# Nanobody mutations at a helical face of a Bacillaceae four-helix bundle protein

## The target surface

The nanobody covers a helical face of a four-helix bundle protein from Bacillaceae. Isoleucine, methionine and leucine side chains form a nonpolar strip along this face, bordered by glutamates, lysines and arginine. All structures and binding outcomes described here are predictions, with no affinity measurements behind them.

Target sequence, possibly one domain of the protein: MTKVENFRSFNLYNRSTDLTMTVRQATNIYKANLTEQEISILNKNAVIIPKKIAAAISQVNMKERFKKLNEAKSTLIQLEMIMLELKKRKKIDEQSWREVDDYLMEVMKLLNGYFSWISRRKPKSK

Starting nanobody (VHH): QVQLQESGGGLVQAGGSLRLSCAASGNSVGLYSHGWYRQAPGKEREFVAAILVNGRIYYADSVKGRFTISRDNAKNTVYLQMNSLKPEDTAVYYCASLFRPYWGQGTQVTVSS

In silico complex, binder last:
């Protein structure tokens, strides 16, 4: 196994599952401050992100892979928007927000790096 | 609560430019994160660009370097400057804010070759 070829996809997926767990922990700690709708949206977006990433990595068709990666990026951005609103409205504290945001930013960096890596290797199909 | 109206679409030749506007009423655009999305006929709506309340900006990879999202609090408007337009950018463009985006009519952008 080439370490570099597998590392990008496994690292991206693994960090996205860490993000899911971090969001669930924050939701559980602050659930008294959150509405049921806020809890549902947070958990849904957090769980969907690693699923979208796994679906993208498994795509052999490069056009579909880029589409799936863009969907994962959109979901990450939605999660970040939600977390920023909760912090701004003081529904979660600064430290808990920062912990989630650190994982968000790491996953975003890895996702963008994977985009760039694939784009440099992509043959033009049309 | 927040009402958003898209405008600025039209017909343009490839390589041309357009600026889309997303005018807000009710609340200030500086209080919320905003995004631009687009939908071509027969395709799903896709993410284009976002500007978050803390000023952080994101783009879809397909538009990076060509599109610029911005916010003007004095005019209570979010903009999408689209340069180097391609036929593949042809779509209805929608703006939306956080949590429960309300999809309006959008604004049509048509890029001819």

Residues are numbered sequentially along each chain, not by an antibody convention. In the starting model, the binder's CDR2 lies across target Ile77, Glu80, Met81 and Leu84. CDR3 meets target Ile82 and Glu85, and CDR1 reaches target Lys88. Each design adds mutations to the incumbent, the best sequence so far, and is compared with it.

## Binder position 52 and the neighboring loops

L52D/F99Y is predicted to impair binding severely. In the incumbent, binder Leu52 in CDR2 rests against target Glu80, Met81 and Leu84, while binder Phe99 in CDR3 contacts target Ile41, Ile82 and Glu85. The variant cannot be placed reliably. An aspartate beside target Glu80 and a hydroxyl among the isoleucines could each be unfavorable, but their effects cannot be separated here.

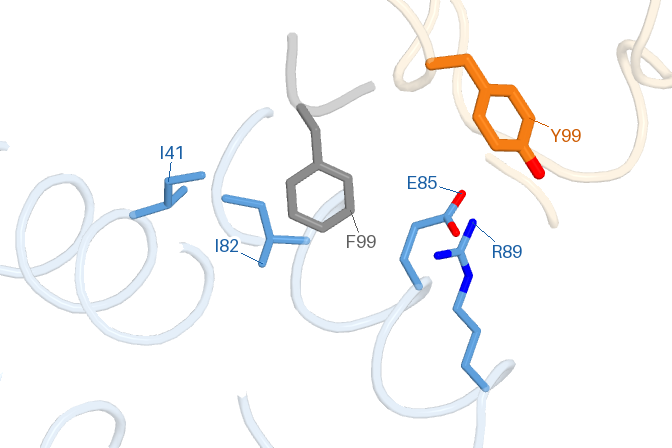
F99Y overlaid on the incumbent's pose near target Ile41, Ile82, Glu85 and Arg89, with the old side chain gray, the new one orange and target residues blue. In every panel, a dashed line is a polar contact in that particular model; the discussion ignores those that don't recur across predictions.

With Y32F/L52N, predicted affinity falls. Binder Tyr32 in CDR1, which lies against target Glu85, loses its hydroxyl, and binder Leu52 becomes a polar amide of similar size. No dependable pose emerges. Asparagine seems a poor partner for target Met81 and Leu84, although either mutation could be responsible.

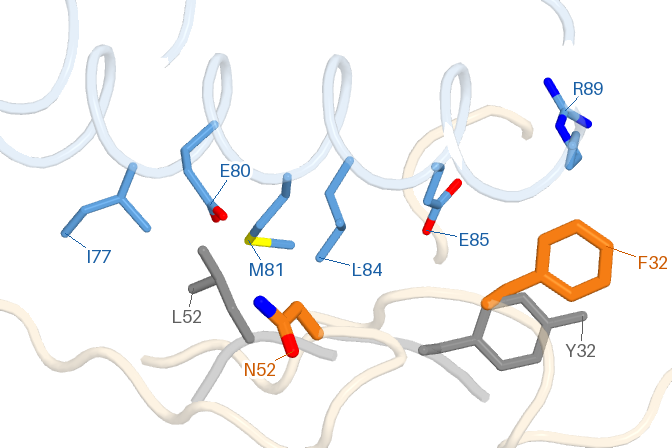
Y32F/L52N with target Ile77, Glu80, Met81, Leu84, Glu85 and Arg89.

L52P on its own also ranks lower, and its placement is uncertain. Proline is nonpolar, but its ring folds back onto the backbone and restricts the loop. It probably cannot reproduce the leucine's reach toward target Met81 and Leu84.

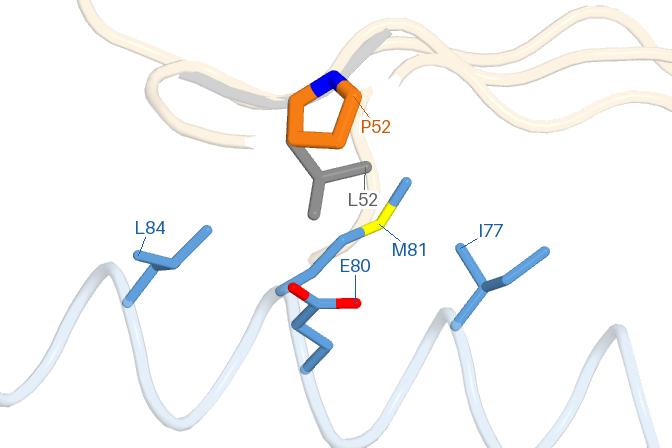
L52P overlaid on the incumbent's pose, with target Ile77, Glu80, Met81 and Leu84.

L31K leaves predicted affinity essentially unchanged, so the starting sequence remains the incumbent. Binder residue 31 in CDR1 forms a backbone hydrogen bond to target Lys88 as either leucine or lysine. A main-chain contact can survive a change of side chain, which may explain the tolerance in this background.

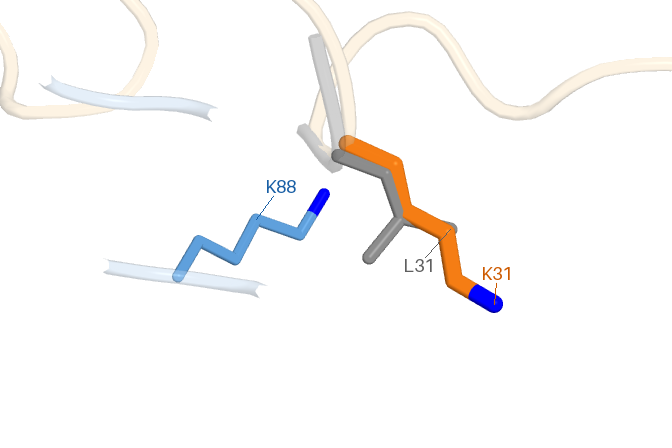
L31K beside target Lys88.

Predicted affinity drops sharply with L52R, which yields no well-defined complex. Arginine could in principle pair with target Glu80, but the leucine it replaces also covers target Met81 and Leu84. A long, charged side chain appears ill suited to this largely nonpolar site.

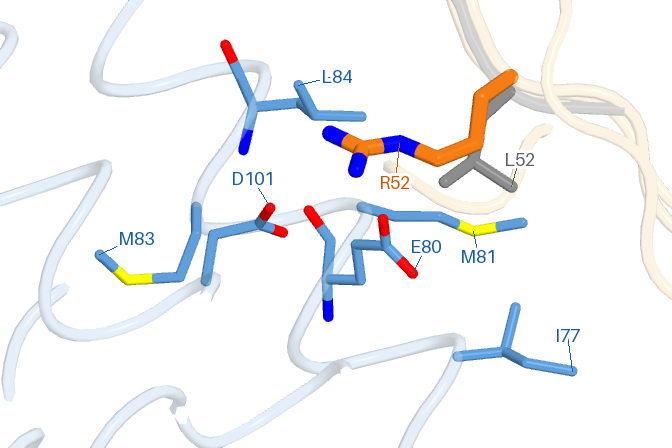
L52R overlaid on the incumbent's pose, with target Ile77, Glu80, Met81, Leu84 and Asp101.

## CDR1 and the CDR2 tyrosines

S33N/Y59Q is predicted to impair binding. Binder Ser33 in CDR1 sits against target Met81, and binder Tyr59 in CDR2 makes a backbone hydrogen bond to target Lys73. Asparagine might crowd the methionine, while loss of the tyrosine ring might unsettle the backbone. With both changed and no trustworthy pose, the cause stays open.

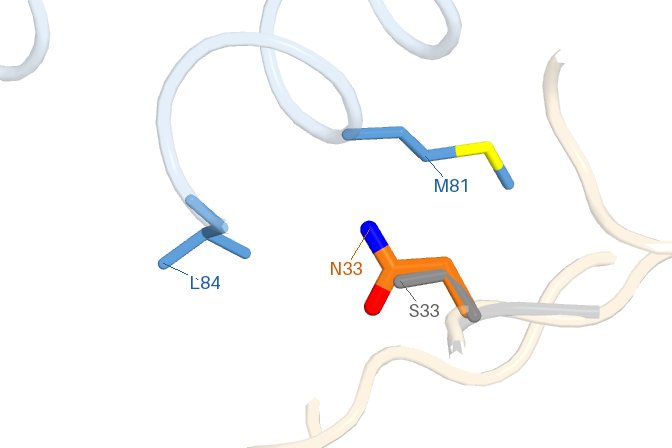
S33N overlaid on the incumbent's pose, with target Met81 and Leu84.

G30Y/S33A likewise ranks below the incumbent. Binder Gly30 only grazes target Lys88, and tyrosine adds bulk there while reducing the flexibility of CDR1. Alanine removes the hydroxyl of binder Ser33 next to target Met81. The variant's orientation is unresolved, and neither mutation can be singled out.

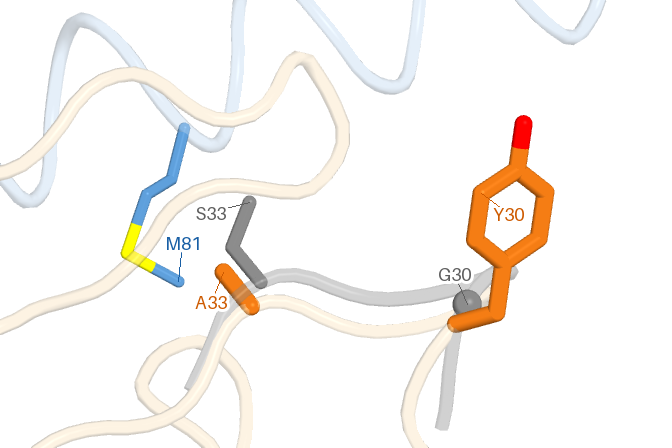
G30Y/S33A with target Met81.

Y58E ranks about level with the incumbent and is not carried forward. Binder Tyr58 lies against target Ile77, Glu80 and Met108 and forms a hydrogen bond to Glu80. The variant adopts a different pose, in which binder Glu58 contacts target Ile29. The similar ranking therefore does not show that glutamate can replace tyrosine at the original site.

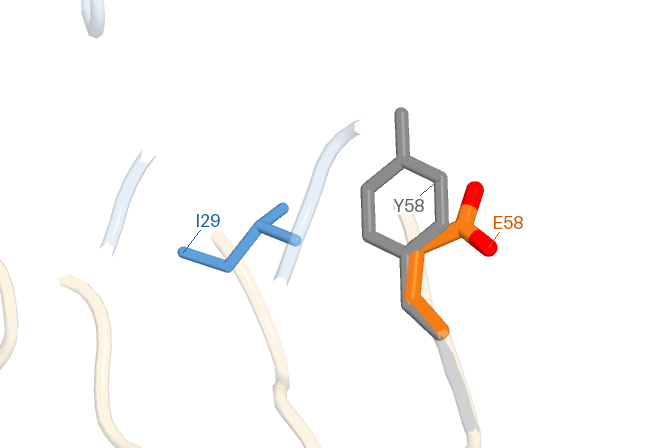
Y58E near target Ile29, with the earlier binder overlaid on the new pose.

Y32G is predicted to improve binding and becomes the incumbent. Binder Tyr32 rests against target Glu85, whereas Gly32 makes no persistent contact with the target. The contacts alone do not explain the gain. Removing the ring may relieve crowding or let CDR1 take a more favorable shape.

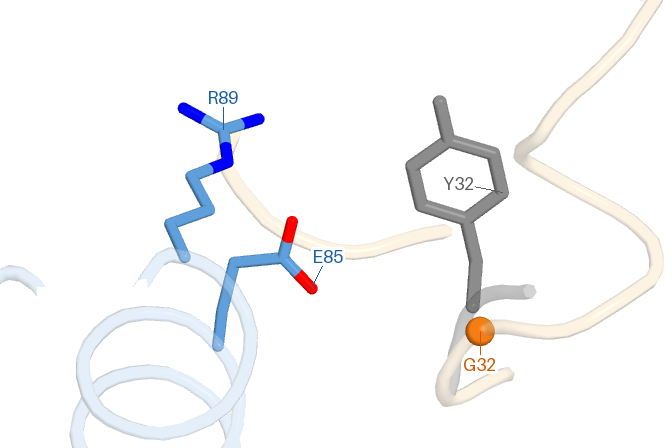
Y32G with target Glu85 and Arg89.

## CDR2 around target Glu80

On the Y32G background, L52M/R56I causes a large decrease in predicted affinity and leaves the pose undetermined. Binder Arg56 forms salt bridges with target Glu80 and Asp101 and lies along target Met105, and isoleucine cannot supply that charge pairing. Methionine keeps binder position 52 nonpolar but lacks the branched shape that leucine presents to target Met81 and Leu84. Either loss could contribute.

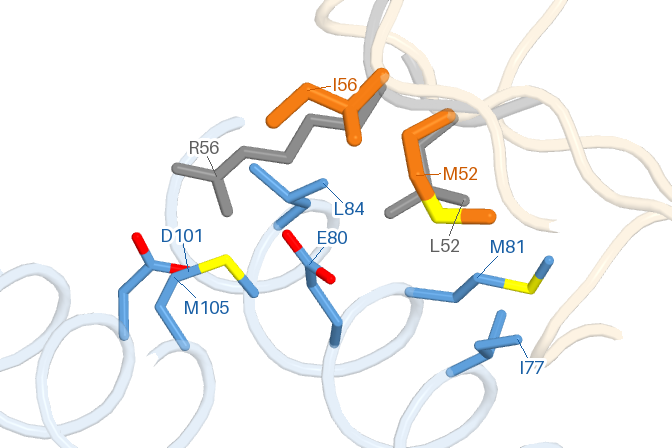
L52M/R56I overlaid on the incumbent's pose, with target Glu80, Met81, Leu84, Asp101 and Met105.

Y58K ranks far lower, with no reliable binding geometry. Lysine might seem a natural partner for target Glu80, but it lacks the flat ring that binder Tyr58 sets against target Ile77 and Met108. Neither glutamate nor lysine clearly preserves the original pose, suggesting that this pose depends on the ring together with its hydroxyl.

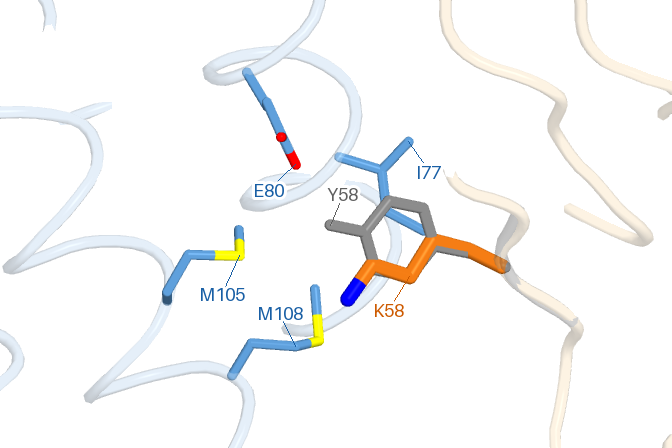
Y58K overlaid on the incumbent's pose, with target Ile77, Glu80, Met105 and Met108.

## CDR3 and the edge near target Lys88

L98F decreases predicted affinity. At binder position 98 in CDR3, both leucine and phenylalanine contact target Met81, Ile82 and Glu85. Since the partners are unchanged, the penalty may lie in the fit, with a rigid ring too large for the space against the helix.

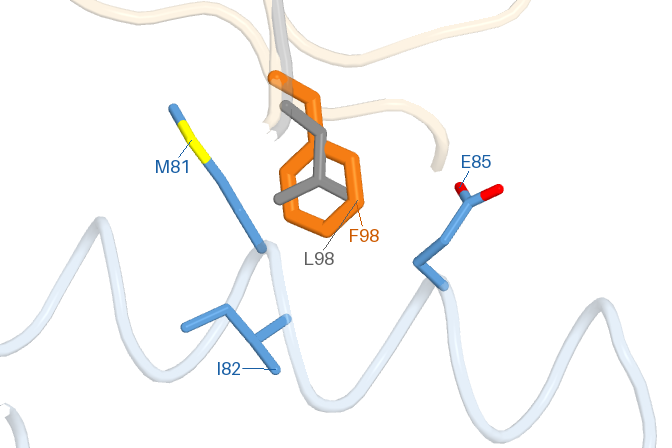
L98F with target Met81, Ile82 and Glu85.

L31K, now combined with the incumbent's Y32G, is predicted to impair binding. In this background binder Leu31 makes only marginal contact with target Lys88, and Lys31 gains a backbone hydrogen bond to it. That gain does not account for the outcome. Repulsion between the lysines is possible, but the earlier neutral result implies that any such cost depends on the surrounding loop.

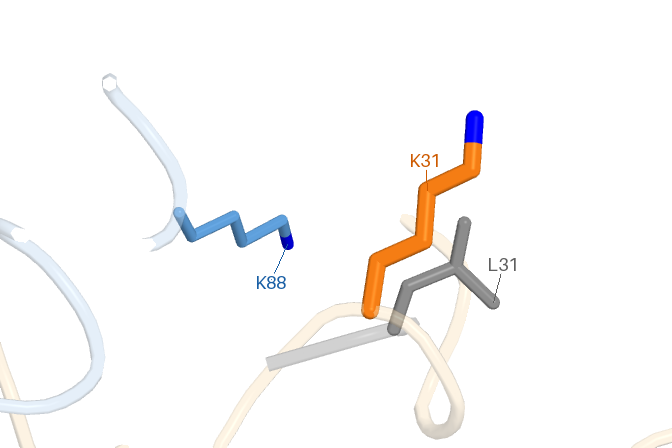
L31K in the Y32G background, beside target Lys88.

Predicted affinity rises with L98V, making Y32G/L98V the incumbent. Binder Val98 keeps the leucine's contacts with target Met81, Ile82 and Glu85 using a shorter side chain. Taken with the phenylalanine result, this suggests a shallow site that favors a compact aliphatic group.

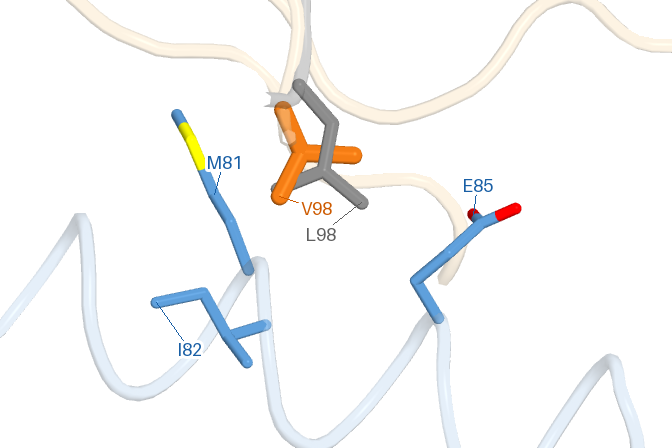
L98V with target Met81, Ile82 and Glu85.

F99Y, this time as the only new mutation, ranks lower. In the incumbent, binder Phe99 nestles among target Glu38, Ile41, Ile82, Glu85, Leu86 and Arg89. Tyr99 retains only Ile82, and neighboring binder Val98 loses contact with target Glu85. The added hydroxyl probably does not fit this pocket and displaces the ring, which may also have contributed to the L52D/F99Y result.

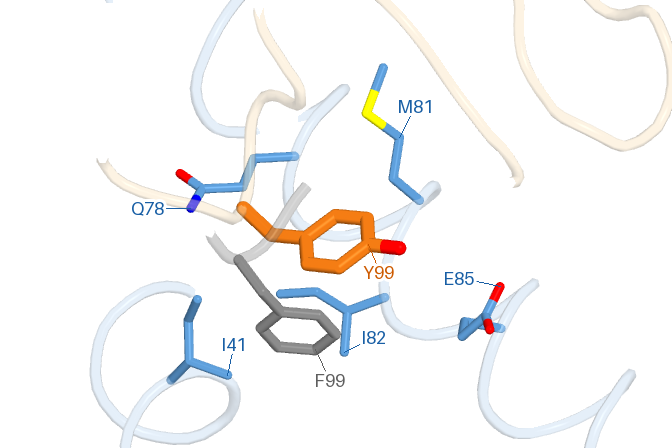
F99Y with target Ile41, Gln78, Met81, Ile82 and Glu85, the earlier binder overlaid on the new pose.

With V98H, predicted affinity decreases. Binder His98 still touches target Met81 but gives up the valine's contacts with target Ile82 and Glu85, and binder Phe99 loses target Glu38. A larger, more polar ring appears to shift CDR3, consistent with a preference for small nonpolar residues here.

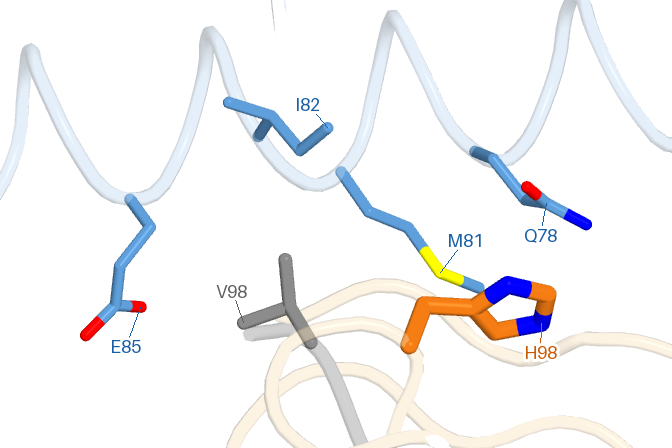
V98H with target Gln78, Met81, Ile82 and Glu85.

L31E/V53L is predicted to improve binding and replaces the incumbent. Binder Glu31 forms a backbone hydrogen bond to target Lys88, which Leu31 only brushes. In CDR2, binder Leu53 keeps the valine's contact with target Leu84 and extends to Lys88. Binder Arg56 loses its close packing with target Glu80 but keeps the salt bridge.

Because Lys31 makes the same hydrogen bond without benefit, that bond alone is unlikely to explain the gain. A negative charge near target Lys88 could help, as could the longer leucine, but neither mutation is tested alone.

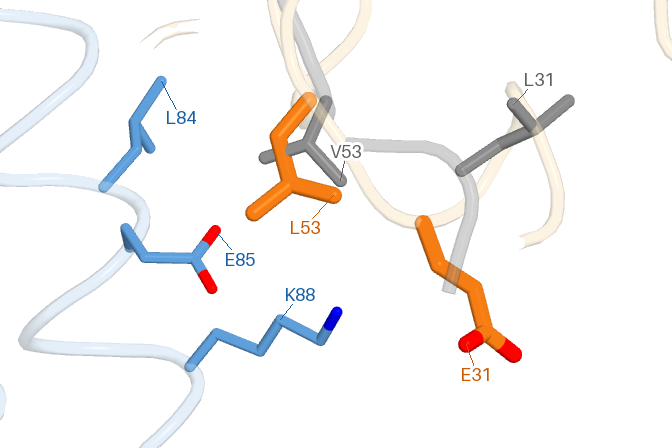
L31E/V53L with target Leu84, Glu85 and Lys88.

## The assembled interface

The best design overall is L31E/Y32G/V53L/L98V. It ranks far higher than the starting nanobody, and its interface is modelled with confidence.

Final sequence: QVQLQESGGGLVQAGGSLRLSCAASGNSVGEGSHGWYRQAPGKEREFVAAILLNGRIYYADSVKGRFTISRDNAKNTVYLQMNSLKPEDTAVYYCASVFRPYWGQGTQVTVSS

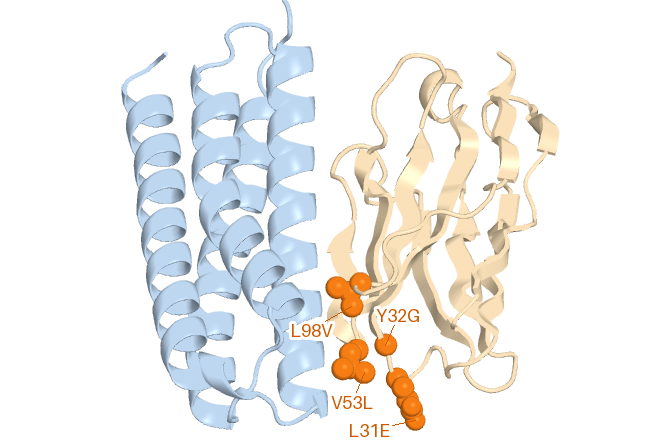
The final complex, with the target pale blue, the binder pale orange and the side chains changed by L31E/Y32G/V53L/L98V as orange spheres.

The predictions favor a binder that covers the target's nonpolar strip with closely fitting side chains. They support leucine at binder position 52 over target Met81 and Leu84, and tyrosine at 58 to span target Ile77 and Met108 while hydrogen bonding to Glu80. In CDR3, they favor a compact valine at 98 against target Met81 and Ile82, with phenylalanine at 99 beside target Ile82, Glu85 and Arg89.

Around this core, glycine is preferred to tyrosine at binder position 32, and binder Glu31 and Leu53 are favored as a pair near target Lys88. Binder Arg56, paired with target Glu80 and Asp101, and binder Ser33, against target Met81, seem worth keeping, although both are changed only alongside other residues. In the framework, binder Phe47 contacts target Asn70, Ser74 and Ile77, and binder Asp61 forms a salt bridge with target Lys73, but neither position is varied.

On the binder, the predictions argue against arginine or proline at 52, and less directly against aspartate, asparagine or methionine there. They also disfavor lysine at 58, rings at 98, an added hydroxyl at 99, and lysine at 31 once position 32 is glycine.